# A minibinder at the surface of CheW

The target is the chemotaxis protein CheW from Parahaliea, a member of the adaptor family that couples bacterial chemoreceptors to the kinase CheA. The site is a largely nonpolar surface assembled from strands, helices and loops, with polar and charged side chains among the hydrophobic ones.

Target sequence: MADSQSTRCLFLPGSAQEIWAVPQSCLAEIITLYNVAETPPATVSWRGVEVPLLDLDEQGETRWRDVRAGTGLVAILLGVEGRGCPYFAIALRGQGLGLQQVPVQEMEDKPGEVLPRSLAAFRWNNVTYQVPDLLALQDELGSRQAALSAEEELSAGLGA

Starting binder, 72 residues: GEVVVSKGDVIVRVSYRPENNLIESVEVEGDPEIAKALKEEILKEKYVYNSENMMMFIYLRIMRAIKKKRRQ

Here is the predicted structure of the unmutated complex.
């Protein structure tokens, strides 16, 4: 008898149209950044590690920066060990951050609503969520981070 | 490591190496047309990011495959 009839889903709002659903076990931490700009930074320092940060709403249609506090929220996700970056993050924008126990039989598959960064989409409780392609994103962000590090070394005059 | 997901007569079993999450095999029981499509789709992933994440993906793909066949 399988116990996989429900999962504890973390809902991560990246934009008004792109809310990720990931298992809670994929989350390392949700953190607050202080004194942030109107756009999220490309990386965040977390526990002594530079973590690449993905912005799902590059056009900035959904607010990232809390106007009153000057803060922004970031979700740090666990990566698969041995790949380009051990962690990566997304900037949280808008509404819908939550943690819910979701019976899988209540998920309505929405193949026509899958966004480019996702493997699948489903509707639950009148909201459509994306199941992100976490492996592809980890690889992409790891490559971006390596490129940023190489550029920084050249600017600082670090060399052989 | 192993992820097993079932719906009706369809049973998907993904075996993977726990040390690097590489998928070693995908076995699918059920309608041959559905089983072939699911095996091909799941093998494209190559790795299991997280077992619960893979379970969610597989379940949604089973539902899609069943619905598609019912429309035939």
């Amino acid at each position: 008898m399988a116990d996989s009839q429900s999962t504890r889903c973390l809902f991560l709002p990246g934009s008004a149209q792109e809310i990720w659903a990931v298992p809670q076990s994929c989350l390392a931490e949700i953190i607050t950044l202080y004194n942030v700009a109107e756009t999220p930074p490309a990386t965040v320092s977390w526990r002594g590690v530079e973590v690449p940060l993905l912005d799902l709403d590059e056009q900035g249609e959904t607010r990232w920066r809390d106007v009153r506090a000057g803060t922004g929220l970031v979700a740090i996700l666990l990566g698969v060990e041995g790949r380009g970056c051990p962690y990566f993050a997304i900037a949280l924008r808008g509404q819908g951050l939550g943690l819910q126990q979701v019976p899988v039989q209540e998920m309505e598959d929405k193949p026509g609503e899958v966004l480019p960064r996702s493997l699948a989409a489903f509707r639950w409780n009148n909201v459509t969520y994306q199941v992100p392609d976490l492996l592809a994103l980890q690889d992409e962000l790891g490559s971006r981070q390596a490129a940023l590090s190489a550029e920084e070394e050249l600017s600082a005059g670090l060399g052989a | 490591g192993e992820v097993v997901v079932s719906k009706g007569d369809v049973i998907v079993r993904v075996s993977y190496r726990p040390e690097n999450n590489l998928i070693e095999s995908v076995e699918v029981e059920g309608d041959p047309e559905i089983a072939k499509a699911l095996k091909e789709e799941i093998l494209k992933e190559k790795y299991v990011y997280n077992s619960e994440n893979m379970m969610m993906f597989i379940y949604l793909r089973i539902m899609r495959a069943i619905k598609k066949k019912r429309r035939q």

None of these binders has been made or assayed; all structures and binding effects are predictions.

The binder engages mainly through its second helix and the preceding loop. Loop residues Tyr47, Tyr49 and Asn50 face the region around target Ser25, Arg83 and Leu135, while the helix runs from target Pro23 past Phe122 toward Asp109. Each design mutates the best binder so far, the parent, and is compared with it.

## The second helix and its approach loop

With Glu52His/Tyr59Phe, the modelled interface deteriorates sharply. In the parent helix, Glu52 lies against target Pro23 and hydrogen bonds to Ser25, while Tyr59 rests on target Val104 and Gln105. Histidine changes the reach and charge of the first side chain, and phenylalanine removes the hydroxyl of the second. The variant cannot be placed reliably, so its own contacts are unknown.

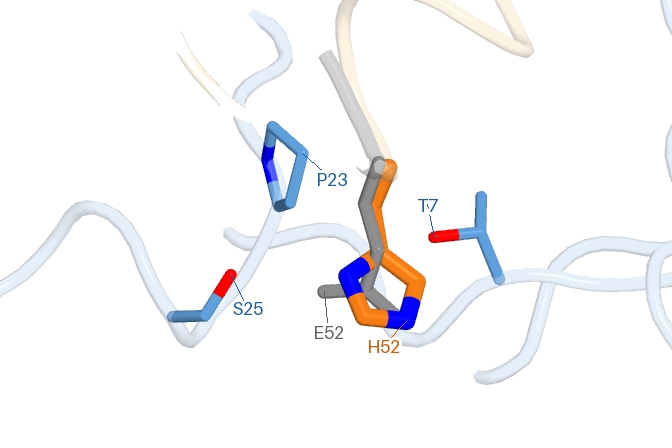
Glu52His laid onto the parent's pose, with the old side chain gray, the new one orange, and target Thr7, Pro23 and Ser25 blue. Dashes in these pictures mark polar contacts in a single prediction; the text goes by what most predictions agree on, which may be fewer bonds.

Glu52Arg/Leu60Ile is predicted to weaken binding greatly. Arginine reverses the charge beside target Ser25. Binder Leu60 normally touches target Asp109 and Phe122, and isoleucine, though similarly hydrophobic, branches closer to the helix backbone. Either change could spoil the fit, and no dependable model of the complex emerges.

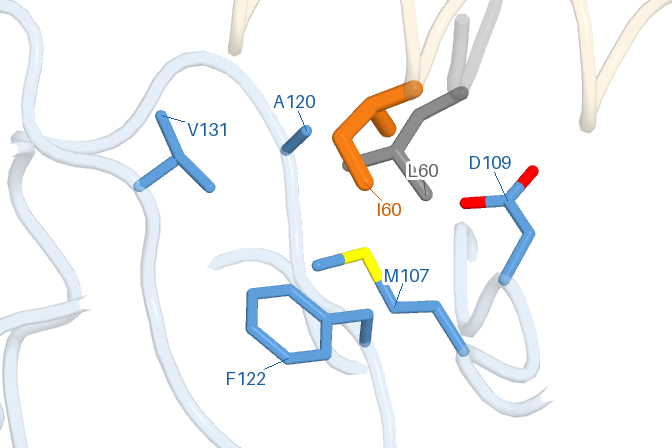
Leu60Ile among target Met107, Asp109, Ala120, Phe122 and Val131.

The Glu52Thr/Asn53Val design is expected to be a much weaker binder. Both original residues lean on target Pro23. Their replacements are beta-branched and may unsettle the early part of the helix, although the variant's placement is too uncertain to show this.

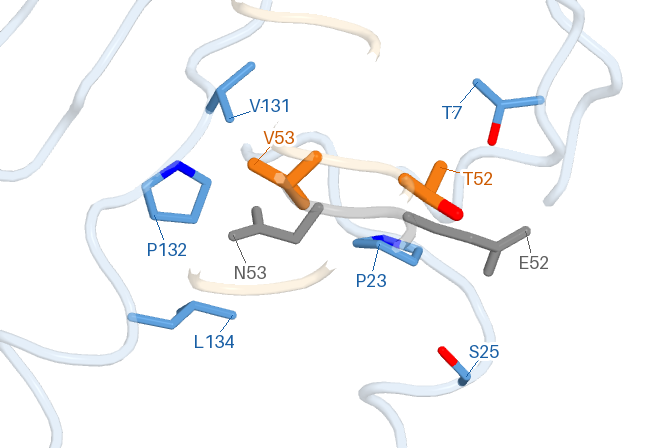
Glu52Thr and Asn53Val near target Pro23, Ser25, Val131 and Leu134.

Tyr47Glu/Asn50Asp is predicted to weaken binding. In the parent loop, Tyr47 lies against target Arg83 and Leu135, and Asn50 hydrogen bonds to target Ser25 while touching Cys26. Glutamate could in principle pair with the arginine, but no trustworthy pose supports that. Losing the ring or adding negative charge may be the cost.

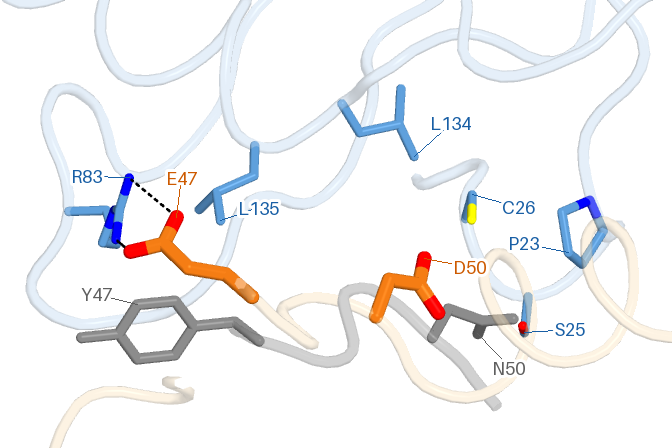
Tyr47Glu and Asn50Asp with target Ser25, Cys26, Arg83 and Leu135.

On introducing Asn50Thr/Glu52Ile, the modelled interface deteriorates severely. This pair alters both binder side chains that hydrogen bond to target Ser25. Isoleucine cannot make that bond and threonine may not reach, which could explain why the binder finds no well-defined position.

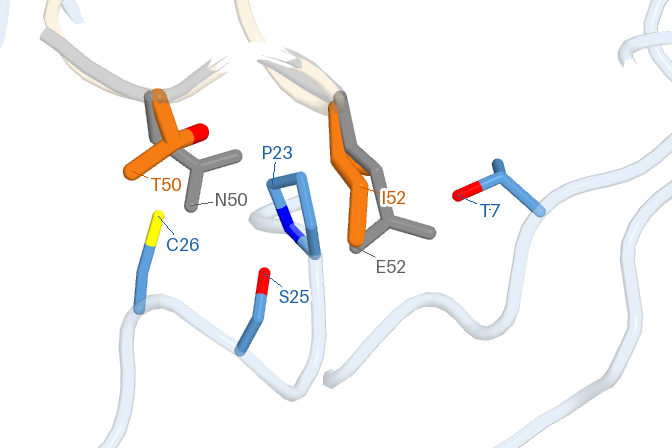
Asn50Thr and Glu52Ile superimposed on the parent's pose beside target Pro23, Ser25 and Cys26.

Asn50Thr/Leu60Asn gives what is expected to be a far weaker binder. Besides shortening the loop's reach toward target Ser25, it puts a polar amide where leucine meets target Phe122. An amide is probably a poor substitute against that ring, but the new contacts are unresolved.

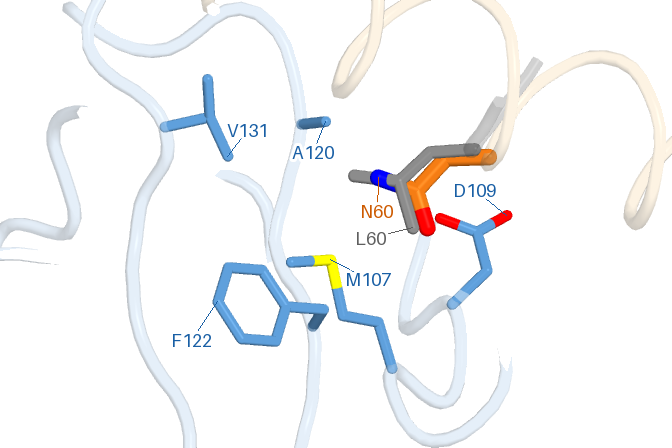
Leu60Asn with target Met107, Asp109, Phe122 and Val131.

## The helix face and its flanking contacts

Met56Val/Leu60His is predicted to weaken binding substantially. Binder Met56 extends from the helix to target Thr7, Cys9, Pro23 and Phe122. Valine lacks that flexible reach, and histidine makes position 60 more polar. The pose is uncertain, but poorer hydrophobic cover of target Phe122 is a reasonable inference.

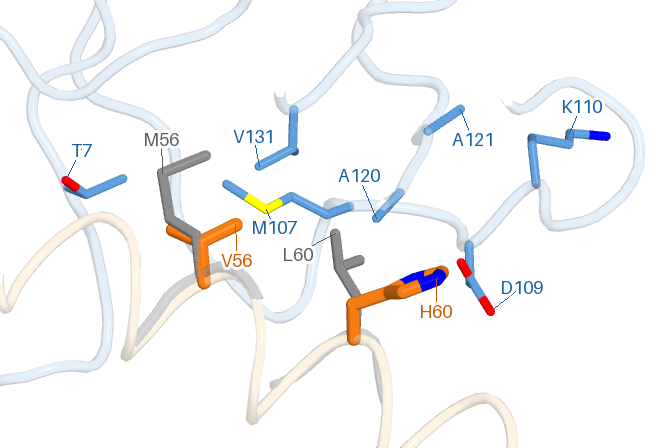
Met56Val and Leu60His laid onto the parent's pose near target Thr7, Met107, Asp109 and Val131.

The modelled interface deteriorates markedly with Arg61Trp/Arg64His. In the parent helix, Arg61 hydrogen bonds to the backbone of target Leu119, and Arg64 forms a salt bridge with target Asp109 while touching Pro111. Neither ring reproduces arginine's long, positively charged arm, and the variant has no convincing docked arrangement.

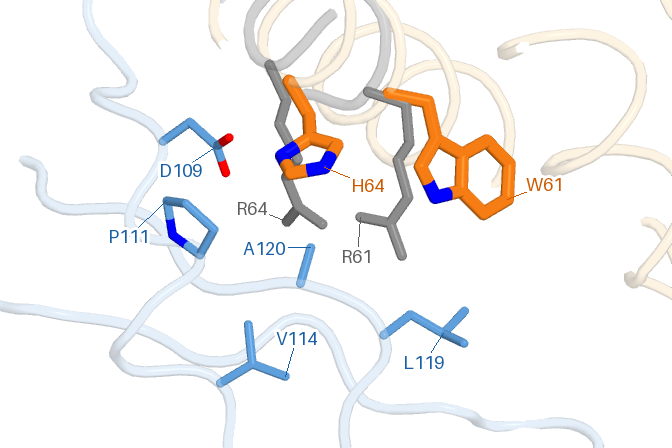
Arg61Trp and Arg64His overlaid on the parent's pose with target Asp109, Pro111, Val114 and Leu119.

Tyr47Asp/Leu60Asn is expected to make a much weaker binder. Small polar groups replace the ring beside target Leu135 and the leucine beside target Phe122. Nonpolar packing plausibly suffers at both places, though the complex is too uncertain to inspect.

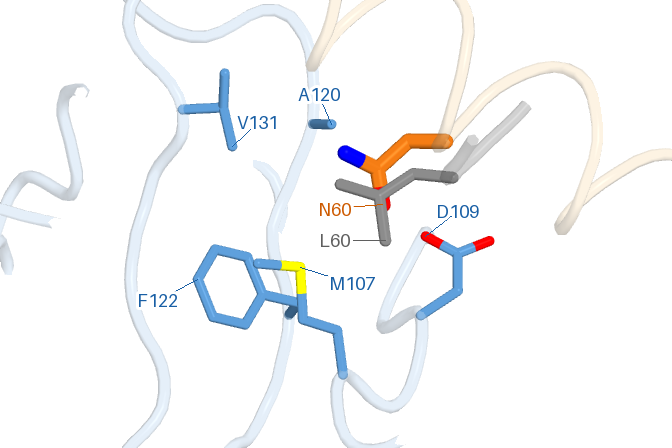
Leu60Asn placed on the parent's pose among target Met107, Asp109 and Phe122.

For Met56Asn/Arg64Asn, the prediction is greatly weakened binding. Asparagine offers neither methionine's hydrophobic length near target Pro23 and Phe122 nor arginine's charge opposite target Asp109. No reliable pose results, and the two effects cannot be separated.

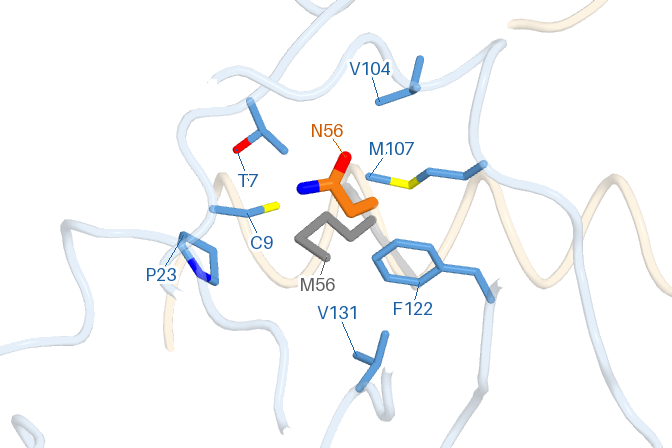
Met56Asn on the parent's pose, surrounded by target Thr7, Cys9, Pro23 and Phe122.

With Glu52Asp/Arg64Trp, the modelled interface deteriorates. Aspartate keeps the charge but has less reach toward target Ser25, while tryptophan cannot form the salt bridge to target Asp109. Where either new side chain settles remains unclear.

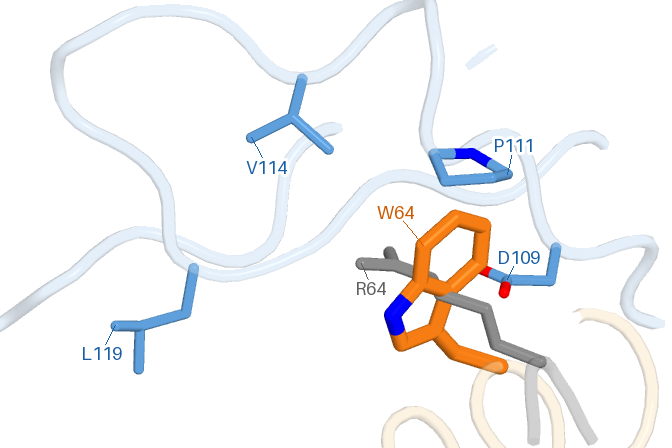
Arg64Trp beside target Asp109, Pro111, Val114 and Leu119.

Asn20Met/Asn50Thr is predicted to weaken binding severely. Binder Asn20, in a separate loop, only grazes target Val80, whereas Asn50 bonds to target Ser25. The variant lacks a secure placement. Threonine at 50 is a recurring suspect, but it always arrives with another mutation.

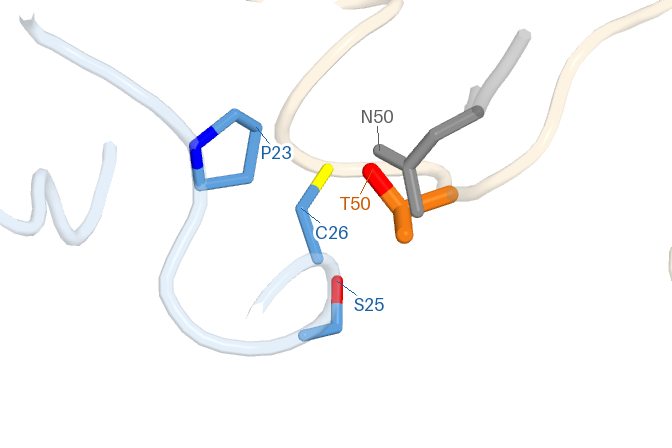
Asn50Thr next to target Pro23, Ser25 and Cys26.

The Asn53Trp/Met55Ser design is expected to be a much stronger binder, and it becomes the parent. Where Asn53 touches only target Pro23, tryptophan also reaches target Cys26, Leu119, Val131 and Leu134 and hydrogen bonds to the backbone of Pro132. Binder Met55 merely brushes target Thr7 and Val104, and serine makes no persistent contact.

Elsewhere, binder Leu60 gains target Met107, while the binder's loop loses contacts from Tyr49 to target Gly79 and Phe88 and from Asn50 to target Cys26. Filling a hydrophobic patch with a ring that also donates a hydrogen bond is the likely benefit, though a contribution from Ser55 cannot be excluded.

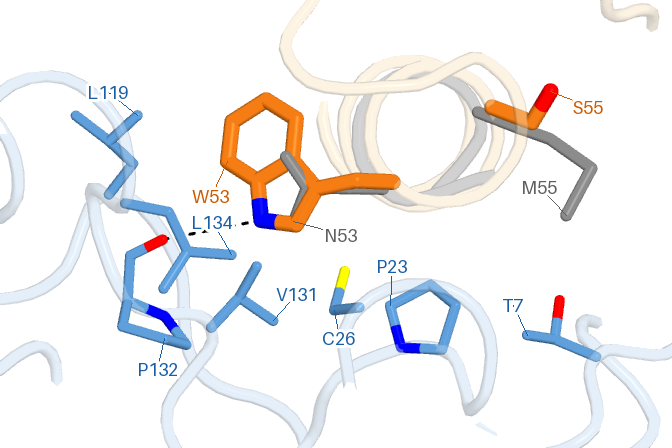
Asn53Trp and Met55Ser with target Thr7, Pro23, Cys26, Leu119, Val131, Pro132 and Leu134.

Adding Phe57Gly/Met63Tyr makes the modelled interface deteriorate drastically. In the parent, Phe57 covers target Leu119 and Met63 touches target Met107. Glycine removes the ring and tends to loosen a helix, while tyrosine adds rigid bulk. Either might account for the loss of a well-defined pose.

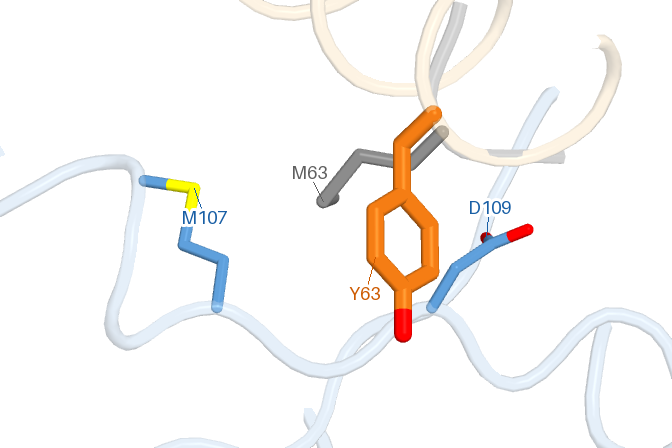
Met63Tyr beside target Met107 and Asp109.

Tyr47Gln/Trp53Tyr is predicted to strengthen binding, and both mutations are carried forward. Gln47 exchanges tyrosine's packing against target Arg83 and Leu135 for a hydrogen bond to that arginine. Tyr53 gives up target Leu119 but retains Pro23, Cys26, Val131 and Leu134, along with the bond to the Pro132 backbone. Binder Tyr49 also gains packing against target Leu78. Tyrosine seems to meet the same need as tryptophan at 53, a ring bearing a donor, but the gain belongs to the pair.

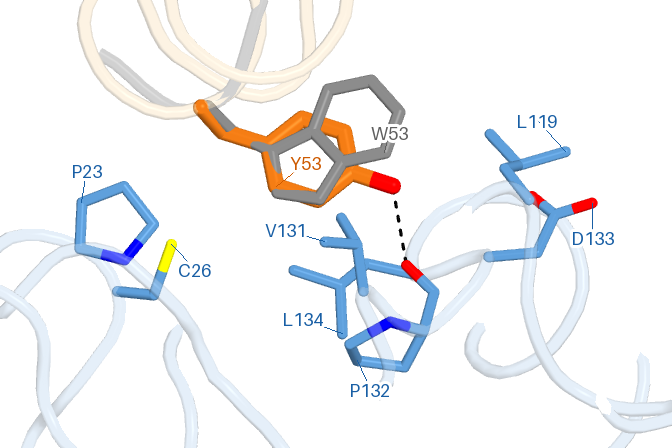
Trp53Tyr among target Pro23, Cys26, Leu119, Val131, Pro132 and Leu134.

## The edges of the interface

With Arg13Thr/Met63Gln, the modelled interface improves, and this design takes over as parent. Position 13, on the binder's second strand, has no lasting target contact with either side chain. At 63, methionine's packing against target Met107 gives way to hydrogen bonds with the backbone of target Met107 and Asp109, plus packing against the latter. Binder Leu60 likewise trades target Met107 for Asp109. An amide plausibly suits the available backbone of this target loop, although Thr13 could act indirectly.

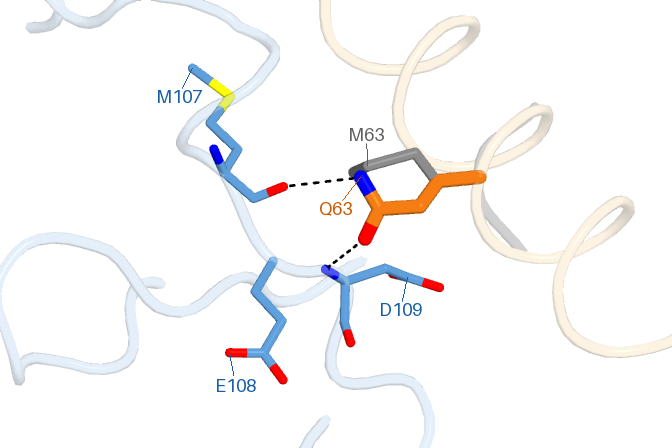
Met63Gln alongside target Met107, Glu108 and Asp109.

Glu45Val/Asn50Asp is expected to give a weaker binder. Glu45, on the binder's first helix, sits near the like-charged target Asp133; valine removes that repulsion and only skims target Leu135. Asp50 keeps the hydrogen bond to target Ser25 and adds contact with Cys26, but binder Glu52 loses its own bond to that serine. The neighboring carboxylates may compete, and relieving the charge clash brings no net gain here.

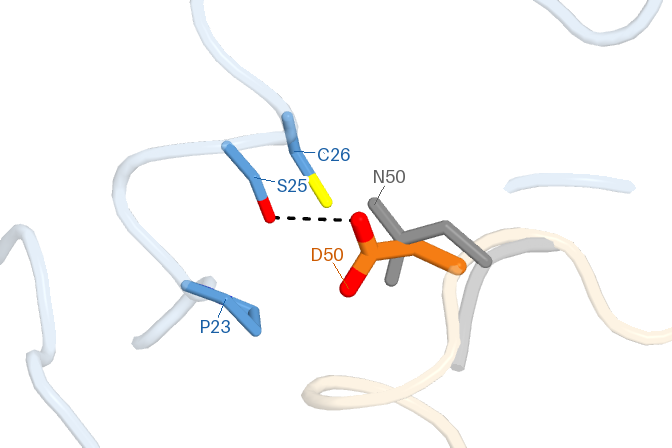
Asn50Asp facing target Pro23, Ser25 and Cys26.

Tyr49Pro/Asn50Asp leaves predicted binding essentially unchanged, and the parent is retained. Tyr49 contacts target Cys26, Leu78, Val80, Leu134 and Leu135 and hydrogen bonds to the Leu78 backbone; proline keeps only target Leu134 and Leu135. Binder Asn21 picks up target Val80. Asp50 again bonds to target Ser25 and touches Cys26, and binder Glu52 again loses its hydrogen bond, so that loss need not mean a worse design. Proline might compensate by stiffening the loop, but the contacts do not explain the tolerance.

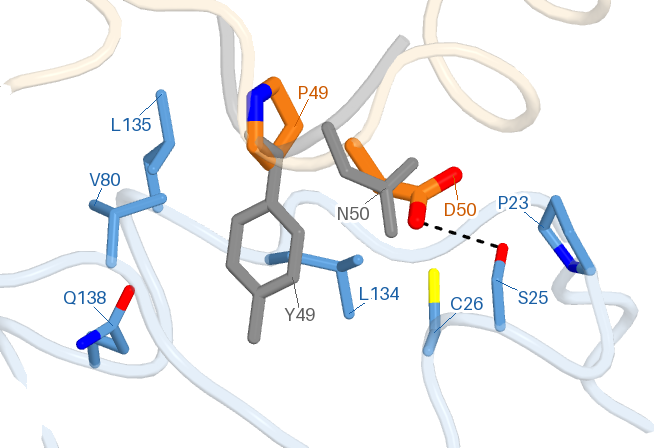
Tyr49Pro and Asn50Asp with target Ser25, Cys26, Val80, Leu134 and Leu135.

Leu60Gly/Gln63Leu is predicted to weaken binding greatly. Glycine strips away the side chain lying against target Asp109 and Phe122, and leucine cannot make glutamine's hydrogen bonds to the target backbone. The helix may also be less stable, though there is no credible pose to examine.

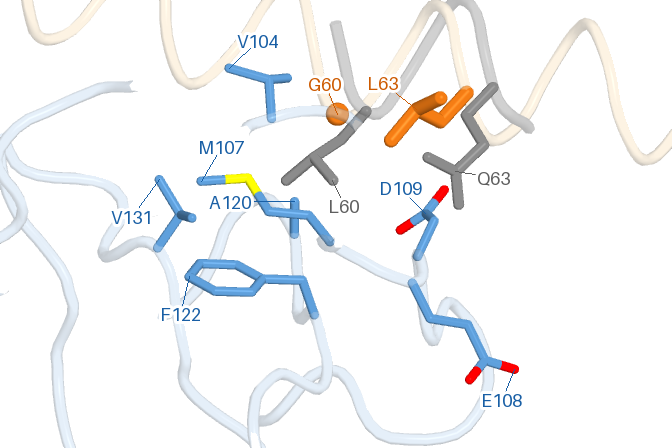
Leu60Gly and Gln63Leu near target Met107, Glu108, Asp109 and Phe122.

## The whole interface

The best design carries Arg13Thr/Tyr47Gln/Asn53Tyr/Met55Ser/Met63Gln relative to the start. It is expected to be a much stronger binder, and its interface is modelled with confidence.

Final sequence: GEVVVSKGDVIVTVSYRPENNLIESVEVEGDPEIAKALKEEILKEKQVYNSEYMSMFIYLRIQRAIKKKRRQ

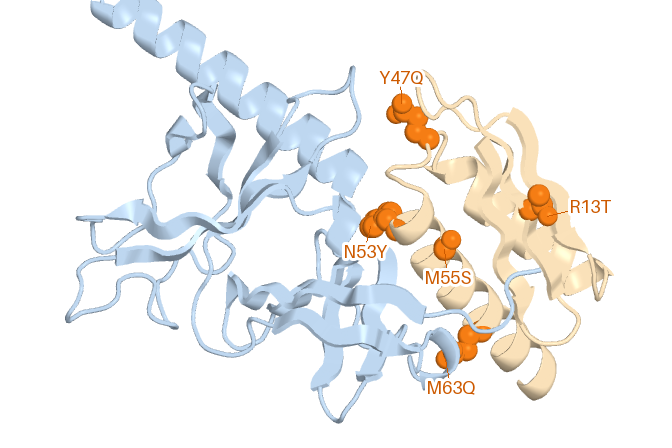
The final complex, with the target pale blue, the binder pale orange and side chains that differ from the start as orange spheres.

The predictions favor a helix that covers CheW's hydrophobic surface while hydrogen bonding to its backbone. At binder position 53, that means an aromatic ring with a donor, tyrosine or tryptophan. The final tyrosine lies against target Pro23, Val131 and Leu134 and bonds to the backbone of Pro132 and Leu134. Binder Met56, Phe57, Tyr59 and Leu60 continue the packing face, with Met56 now against target Pro23, Met107 and Val131.

Around this core, the models favor polar side chains with specific partners: Gln47 for target Arg83, Asn50 and Glu52 for target Ser25, Arg61 for the backbone of target Leu119, Gln63 for the backbone of target Met107 and Asp109, and Arg64 for the charge of target Asp109. Binder Tyr49 packs broadly but appears replaceable, at least by proline alongside Asp50, and positions 13 and 55 need no direct contact.

Because the mutations come in pairs, the cautions about individual positions are inferences. The predictions argue against shortening Met56, replacing Leu60 even with isoleucine, putting glycine in the second helix, giving up its arginines at 61 and 64, or substituting Glu52. Threonine at 50 also accompanies consistently poor outcomes.